# Designing a minibinder against a cell wall hydrolase

The target is a cell wall hydrolase from a Geminicoccaceae bacterium.

Target sequence: MSWKVLAMAVTIGSSLIWTPADAQDVDAESRRMFALNLYHEARSEGREGMIAIGWVVLNRVADGKYPDSITGVITQKRGSRCEWGWWCDGKSDAPTEEGKWEEAQEIAGEMLGSQPPADPTGGALWFHETFRDRPGWMGSDVARTATLGRHHFYGRN

Starting binder: MKEKVKEFYEKNIGKKDLTEEEKEEIKKALLELKSLVGMEEPSSSQIQDAVDKINKTFSKLGIDADKLFDFLAQAASDGKVEKSIDMIIELLEQ

In silico complex, binder last:
Amino acid sequence: MSWKVLAMAVTIGSSLIWTPADAQDVDAESRRMFALNLYHEARSEGREGMIAIGWVVLNRVADGKYPDSITGVITQKRGSRCEWGWWCDGKSDAPTEEGKWEEAQEIAGEMLGSQPPADPTGGALWFHETFRDRPGWMGSDVARTATLGRHHFYGRN
Amino acid sequence: MKEKVKEFYEKNIGKKDLTEEEKEEIKKALLELKSLVGMEEPSSSQIQDAVDKINKTFSKLGIDADKLFDFLAQAASDGKVEKSIDMIIELLEQ
């Protein structure tokens, strides 16, 4: 039996774009931005929700149609609006709920560490709350890939 | 839809012996959520604030907030979230 075939099959079997090696290049400011995004976007969702929304960021970084850095993805604009509303909403970005901020920082460290939690979203690039209508721009080319906590997650169909 | 909202209300909220002040707290939290759900592009941080307020208010009163969000998620598939919130408030005010 060819060892080269087994090694190639294992390598080919990986579907994750973000790898532990990618985390080695993330500077401290980008790690802080990642934690702030978890806090502002998912602090009411607990650990599973923060991991899921964190993976949307990492999936976008790896996706050729989005900026190729964490800070680039989080600060990205669509026309005059930010992709991540907290970044541009004119309010202080400083966390006010210390316990949830500590949780966000811990989860960010895990996700950007040597053994990140697995992606529970199925490679999602988009999400919205379960208690809101599906956005009208999400046509047949956008497929639901997961529902986790109070969010639906979507990838390219 | 009126029947599903009434069923949800009676099972989850109507069983509680709420004071008028407690009813007003629930109403305020629901109105805050309604104002954001109806927007085309609401701020996720503002939605998180409204969700936090519902969680805190409902927990204090022994009401399961997850049941509310599960119900509203079902209403969202029919485009009825805002209307469902209005009907819950109406039942609360009876």

Every structure and binding effect described here is a computed prediction, not a measurement.

## The binder's helices

The first design changes binder S to Y at position 44, where serine hydrogen-bonds to target E41. Is it predicted to bind more strongly, more weakly or the same?

Prediction: More weakly, so the starting binder remains the parent sequence, the best so far and the basis for each comparison. Tyrosine lies against target E41 and F127 and hydrogen-bonds to F127's backbone, which apparently does not repay the lost serine bond.

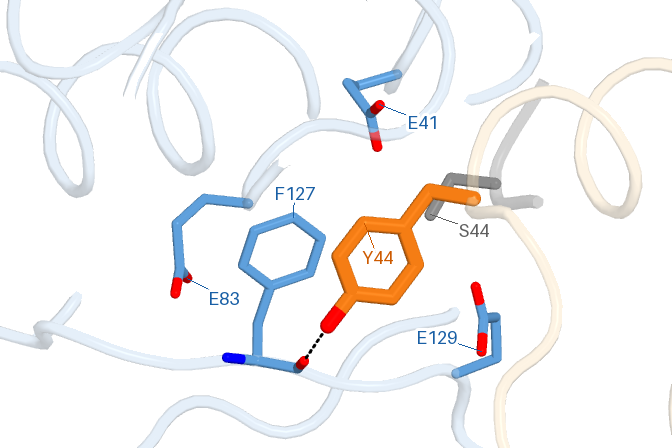
S to Y at position 44, with the old side chain gray, the new one orange, and target E41, E83, F127 and E129 blue. Each close-up shows one of several predicted models, with close polar atoms joined by dashes; only those that persist from model to model count as bonds in the text.

Binder L33 and I47 both touch target F131, and I47 also meets target E129. Does L to I at position 33, with I to T at position 47, strengthen the modelled hold?

Prediction: No, binding weakens. Threonine hydrogen-bonds to target E129, but it and binder V51 lose F131, while I33 keeps it. Thinner nonpolar cover on that ring may be responsible.

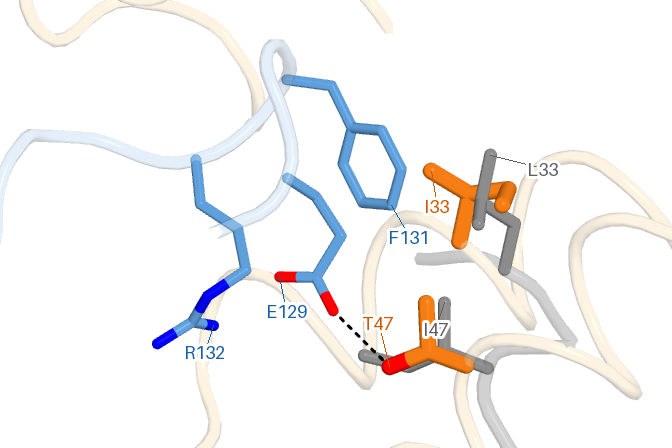
L to I at position 33 and I to T at position 47, with target E129, F131 and R132.

Binder A65, in helix 4, only grazes target R150. Should A to L at position 65 count as a predicted gain in binding?

Prediction: No, it loses binding. Leucine adds no real contact, and binder V37 and V51 lose theirs, suggesting an indirect effect.

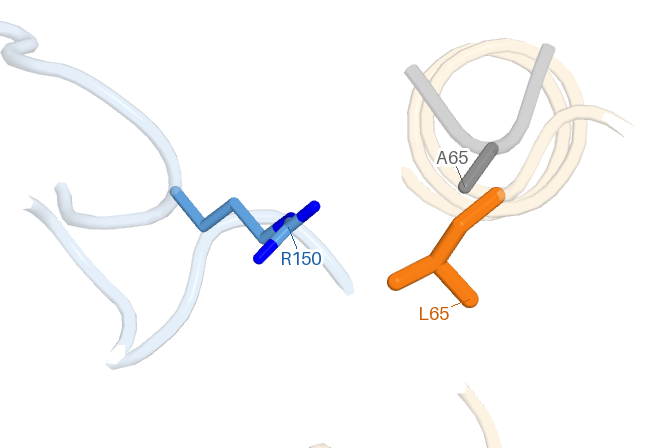
A to L at position 65, with target R150.

Binder S45 brushes target H40, R43 and W86, while binder A73 rests on target T130. Where does S to K at position 45, with A to D at position 73, belong: stronger, weaker or unchanged?

Prediction: A weaker binder. Lysine meets target W86 and pairs with D89, and aspartate hydrogen-bonds to T130. These contacts do not explain the loss.

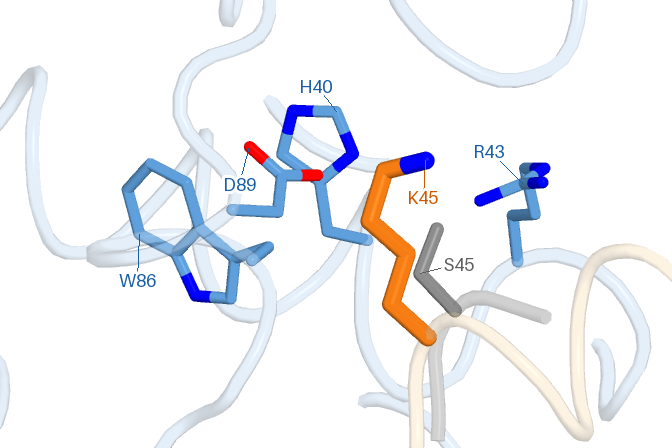
S to K at position 45, with target H40, R43, W86 and D89.

## The loop before helix 3

Binder E41 forms salt bridges with target R78 and R81. Does E to Y at position 41 tighten the predicted grip?

Prediction: Yes, binding strengthens, and the change enters the parent sequence. Tyrosine lies against target R81 and W137, and binder L72 reaches target F131. A broad ring may suit this surface better than exposed charge pairs do.

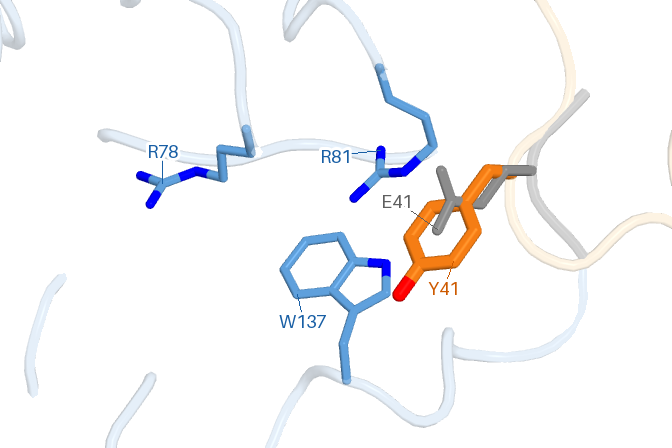
E to Y at position 41, with target R78, R81 and W137.

## Helices 3 and 5 and their neighbors

Binder G79, in helix 5, scarcely reaches target D133. Is G to D at position 79 expected to gain binding?

Prediction: Yes, it gains binding and is kept. The aspartate has no lasting partner, but binder D78 gains a salt bridge to target R132 and a backbone hydrogen bond to D133. The benefit may come from positioning this neighbor.

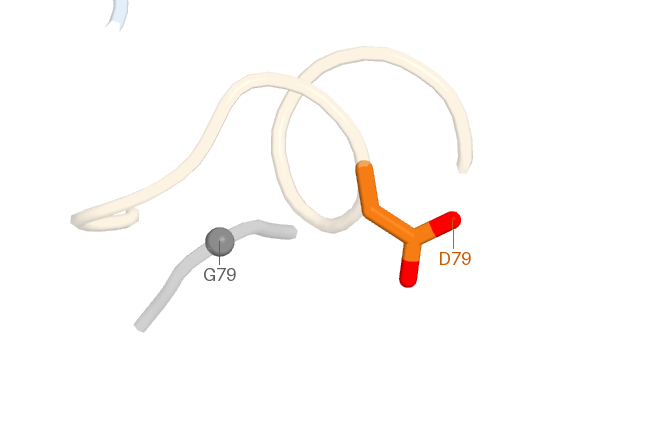
G to D at position 79, with the old binder overlaid on the new pose and no target residue near enough to draw.

Binder D52 bonds with target R43 and S44 near the like-charged E97, and binder V81 skims target F131. How would you sort D to E at position 52 plus V to T at position 81: stronger, weaker or unchanged?

Prediction: A stronger binder, and both changes carry forward. The longer glutamate pairs with target K100, though still near E97, and threonine hydrogen-bonds to the backbone of target F131. Either could account for the gain.

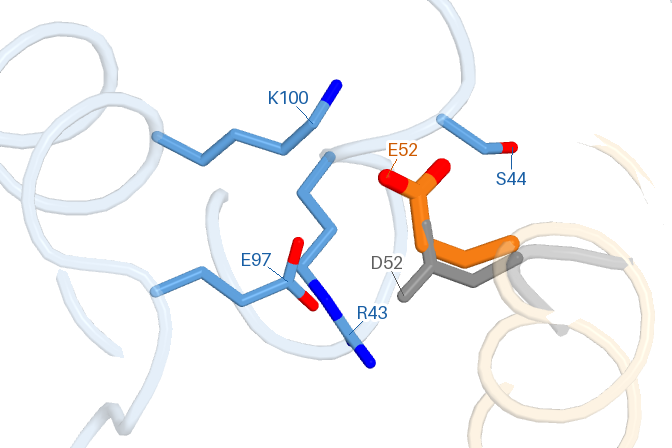
D to E at position 52, with target R43, S44, E97 and K100.

Binder D78 sits against target R132 and D133, pairing with the arginine. Does D to Y at position 78 strengthen the computed hold?

Prediction: No, binding gets much weaker. Tyrosine finds no stable contact, so the missing salt bridge is a likely cause.

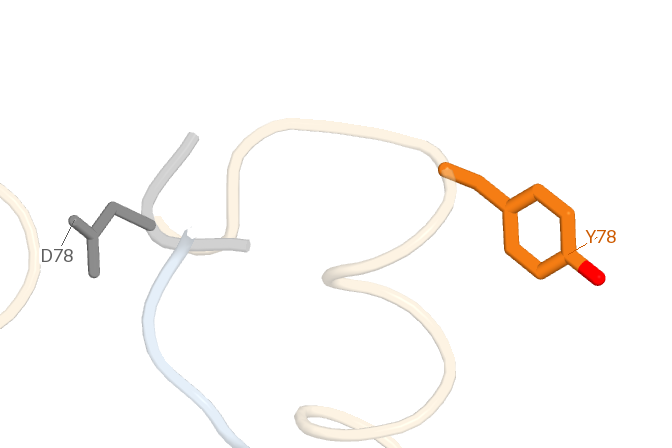
D to Y at position 78, with the old binder overlaid on the new pose and no target residue near enough to draw.

Binder Y41 touches target R81, and binder E52 pairs with target K100. Should Y to W at position 41, with E to K at position 52, be considered a predicted gain?

Prediction: No, it loses binding heavily. The binder cannot be placed reliably, so its contacts are unknown. Repulsion between lysine and target R43 and K100 is one possibility.

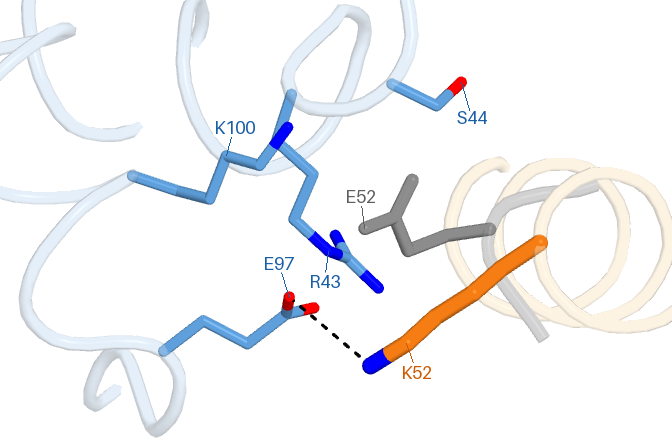
E to K at position 52, with target R43, S44, E97 and K100.

Binder S45 now touches target H40 and bonds to W86's backbone, while binder F69 lies against target F131 and R150. Is S to N at position 45, with F to L at position 69, stronger, weaker or neutral?

Prediction: A much weaker binder. Asparagine trades target W86 for hydrogen bonds to H40, R43 and D89, while leucine keeps the ring's partners with a smaller surface. Either change could be costly.

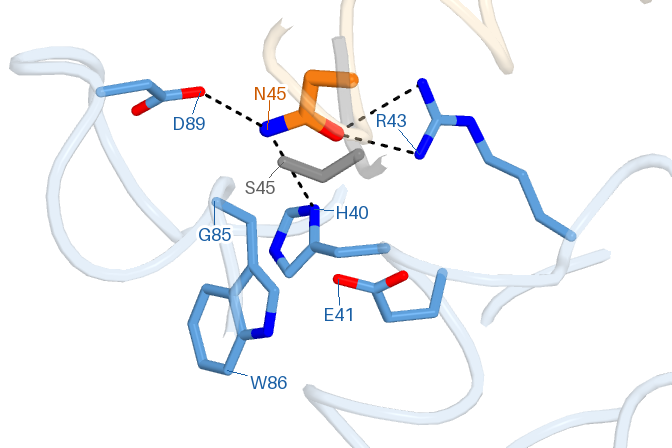
S to N at position 45, with target H40, R43, W86 and D89.

Binder S77, in the loop before helix 5, shares a backbone-to-backbone hydrogen bond with target F131. Does S to F at position 77 improve predicted binding?

Prediction: No, binding weakens. Phenylalanine only brushes target R134, R144 and H152, and the backbone bond disappears, perhaps because the bulky ring displaces the loop.

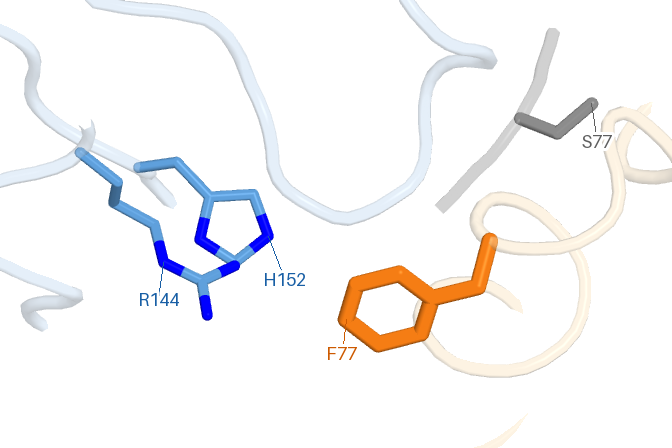
S to F at position 77, with target R144 and H152 and the old binder overlaid on the new pose.

Binder E52 touches target S44 and pairs with K100, close to E97. Should E to R at position 52 be classed as a computed gain?

Prediction: No, binding falls sharply. Arginine pairs with target E97, but binder K56 loses its own bridge there, and the link to target K100 goes too. A positive charge here seems to compete with an existing pairing.

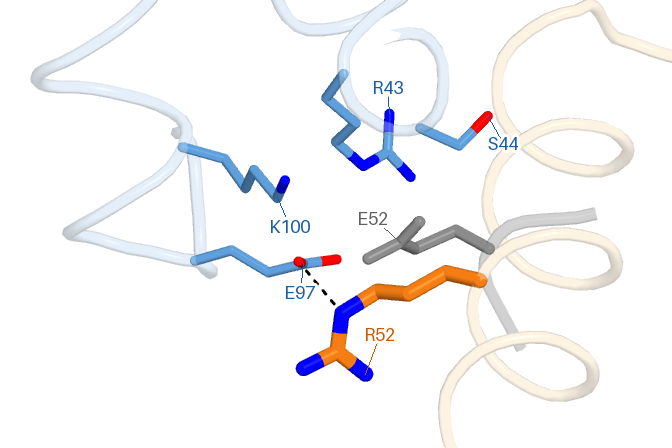
E to R at position 52, with target R43, S44, E97 and K100.

## Around target F131, R150 and S44

Binder L33 covers target F131, and binder D78 pairs with target R132. Which bin fits L to E at position 33 with D to N at position 78: stronger, weaker or unchanged?

Prediction: A much weaker binder. It sits differently, with glutamate grazing target R78 and asparagine grazing target S80 and R81. Charging a nonpolar contact and neutralizing a salt bridge could both contribute.

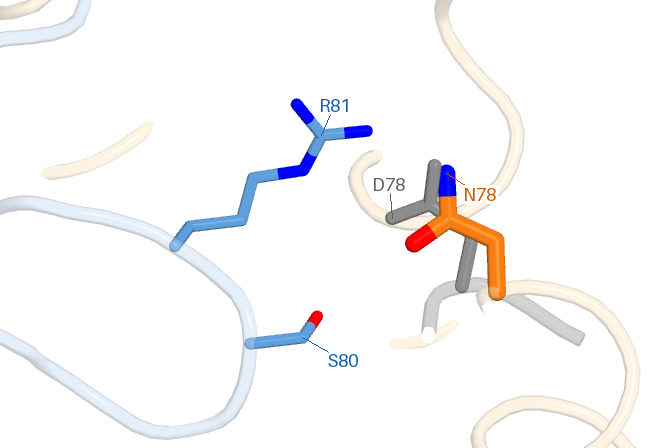
D to N at position 78, with target S80 and R81 and the old binder overlaid on the new pose.

Binder N55, in helix 3, hydrogen-bonds to target R150. Does N to W at position 55 firm up the modelled grip?

Prediction: No, binding weakens greatly. Tryptophan hardly meets R150, and binder Q48 loses its bonds to the target backbone. The site probably needs a compact hydrogen-bond acceptor.

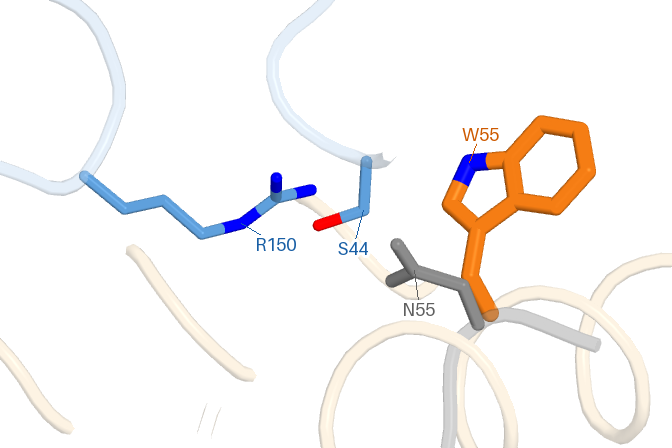
N to W at position 55, with target S44 and R150.

Binder Q48 hydrogen-bonds to target E41 and S44, and binder D66 pairs with target R150. Is Q to Y at position 48, with D to L at position 66, an expected gain?

Prediction: No, the loss of binding is large. The binder shifts, tyrosine bonds instead to target E97 and K100, and leucine cannot form the salt bridge. Both original anchors may matter.

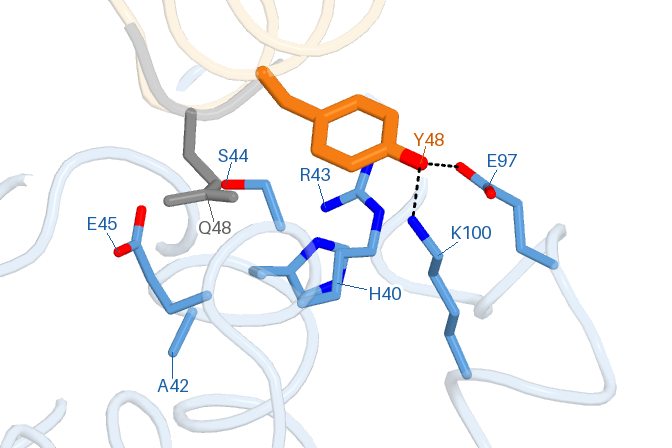
Q to Y at position 48, with target R43, S44, E97 and K100.

Binder F69 contacts target F131 and R150, while binder D78 bridges to target R132. Is F to E at position 69, with D to L at position 78, stronger, weaker or unchanged?

Prediction: A far weaker binder. Glutamate keeps both partners and adds a salt bridge to R150, but leucine makes no lasting contact. This fits the other losses of binder D78, though removing the ring may also hurt.

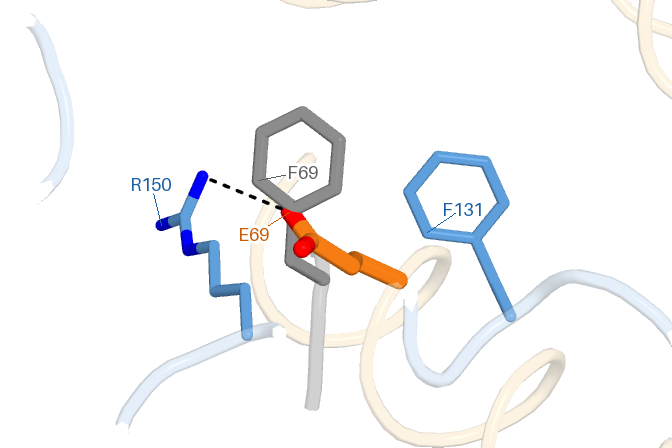
F to E at position 69, with target F131 and R150.

Binder S43 skims target G85, and binder E52 pairs with target K100. Does S to A at position 43, with E to M at position 52, strengthen the predicted hold?

Prediction: No, binding stays roughly level, and the parent sequence stands. Alanine still skims G85, while methionine lies along target R43, S44 and K100. That packing, plus relief from repulsion by target E97, may offset the lost bridge.

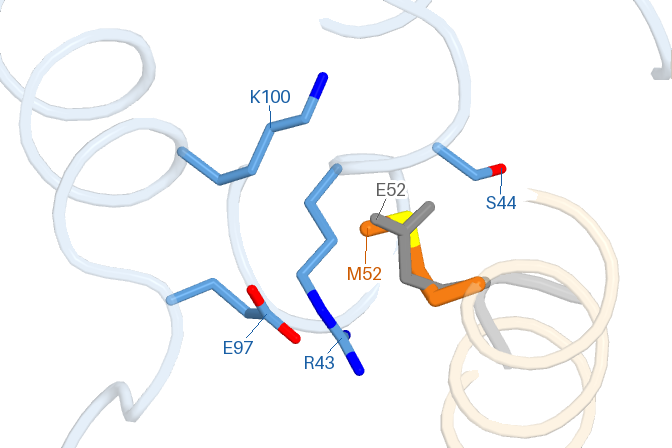
E to M at position 52, with target R43, S44, E97 and K100.

## The whole interface

The best design, predicted to bind far better than the start, carries E to Y at position 41, D to E at position 52, G to D at position 79 and V to T at position 81.

Final binder: MKEKVKEFYEKNIGKKDLTEEEKEEIKKALLELKSLVGMEYPSSSQIQDAVEKINKTFSKLGIDADKLFDFLAQAASDDKTEKSIDMIIELLEQ

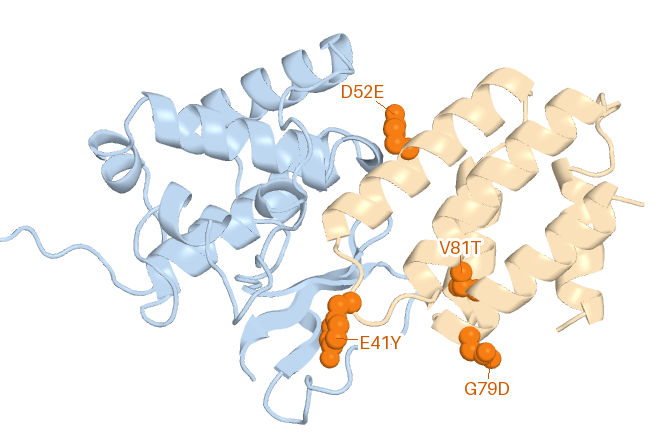
The final complex, with the target pale blue, the binder pale orange and changed side chains as orange spheres.

The predictions favor nonpolar cover around target F131, supplied by binder L33, I47, V51, F69 and L72, with binder S77 and T81 bonding to its backbone. They favor serines at binder positions 44 and 45, hydrogen-bonding amides at 48 and 55, tyrosine at 41 and aspartate at 79. Acids at binder positions 49, 52, 66 and 78 meet target R43, K100, R150 and R132 respectively, although methionine appears tolerated at 52. Several of these preferences rest only on paired changes or modelled contacts.

The predictions argue against positive charge at binder position 52, replacing binder D78, and bulky side chains at 44, 55, 65 or 77.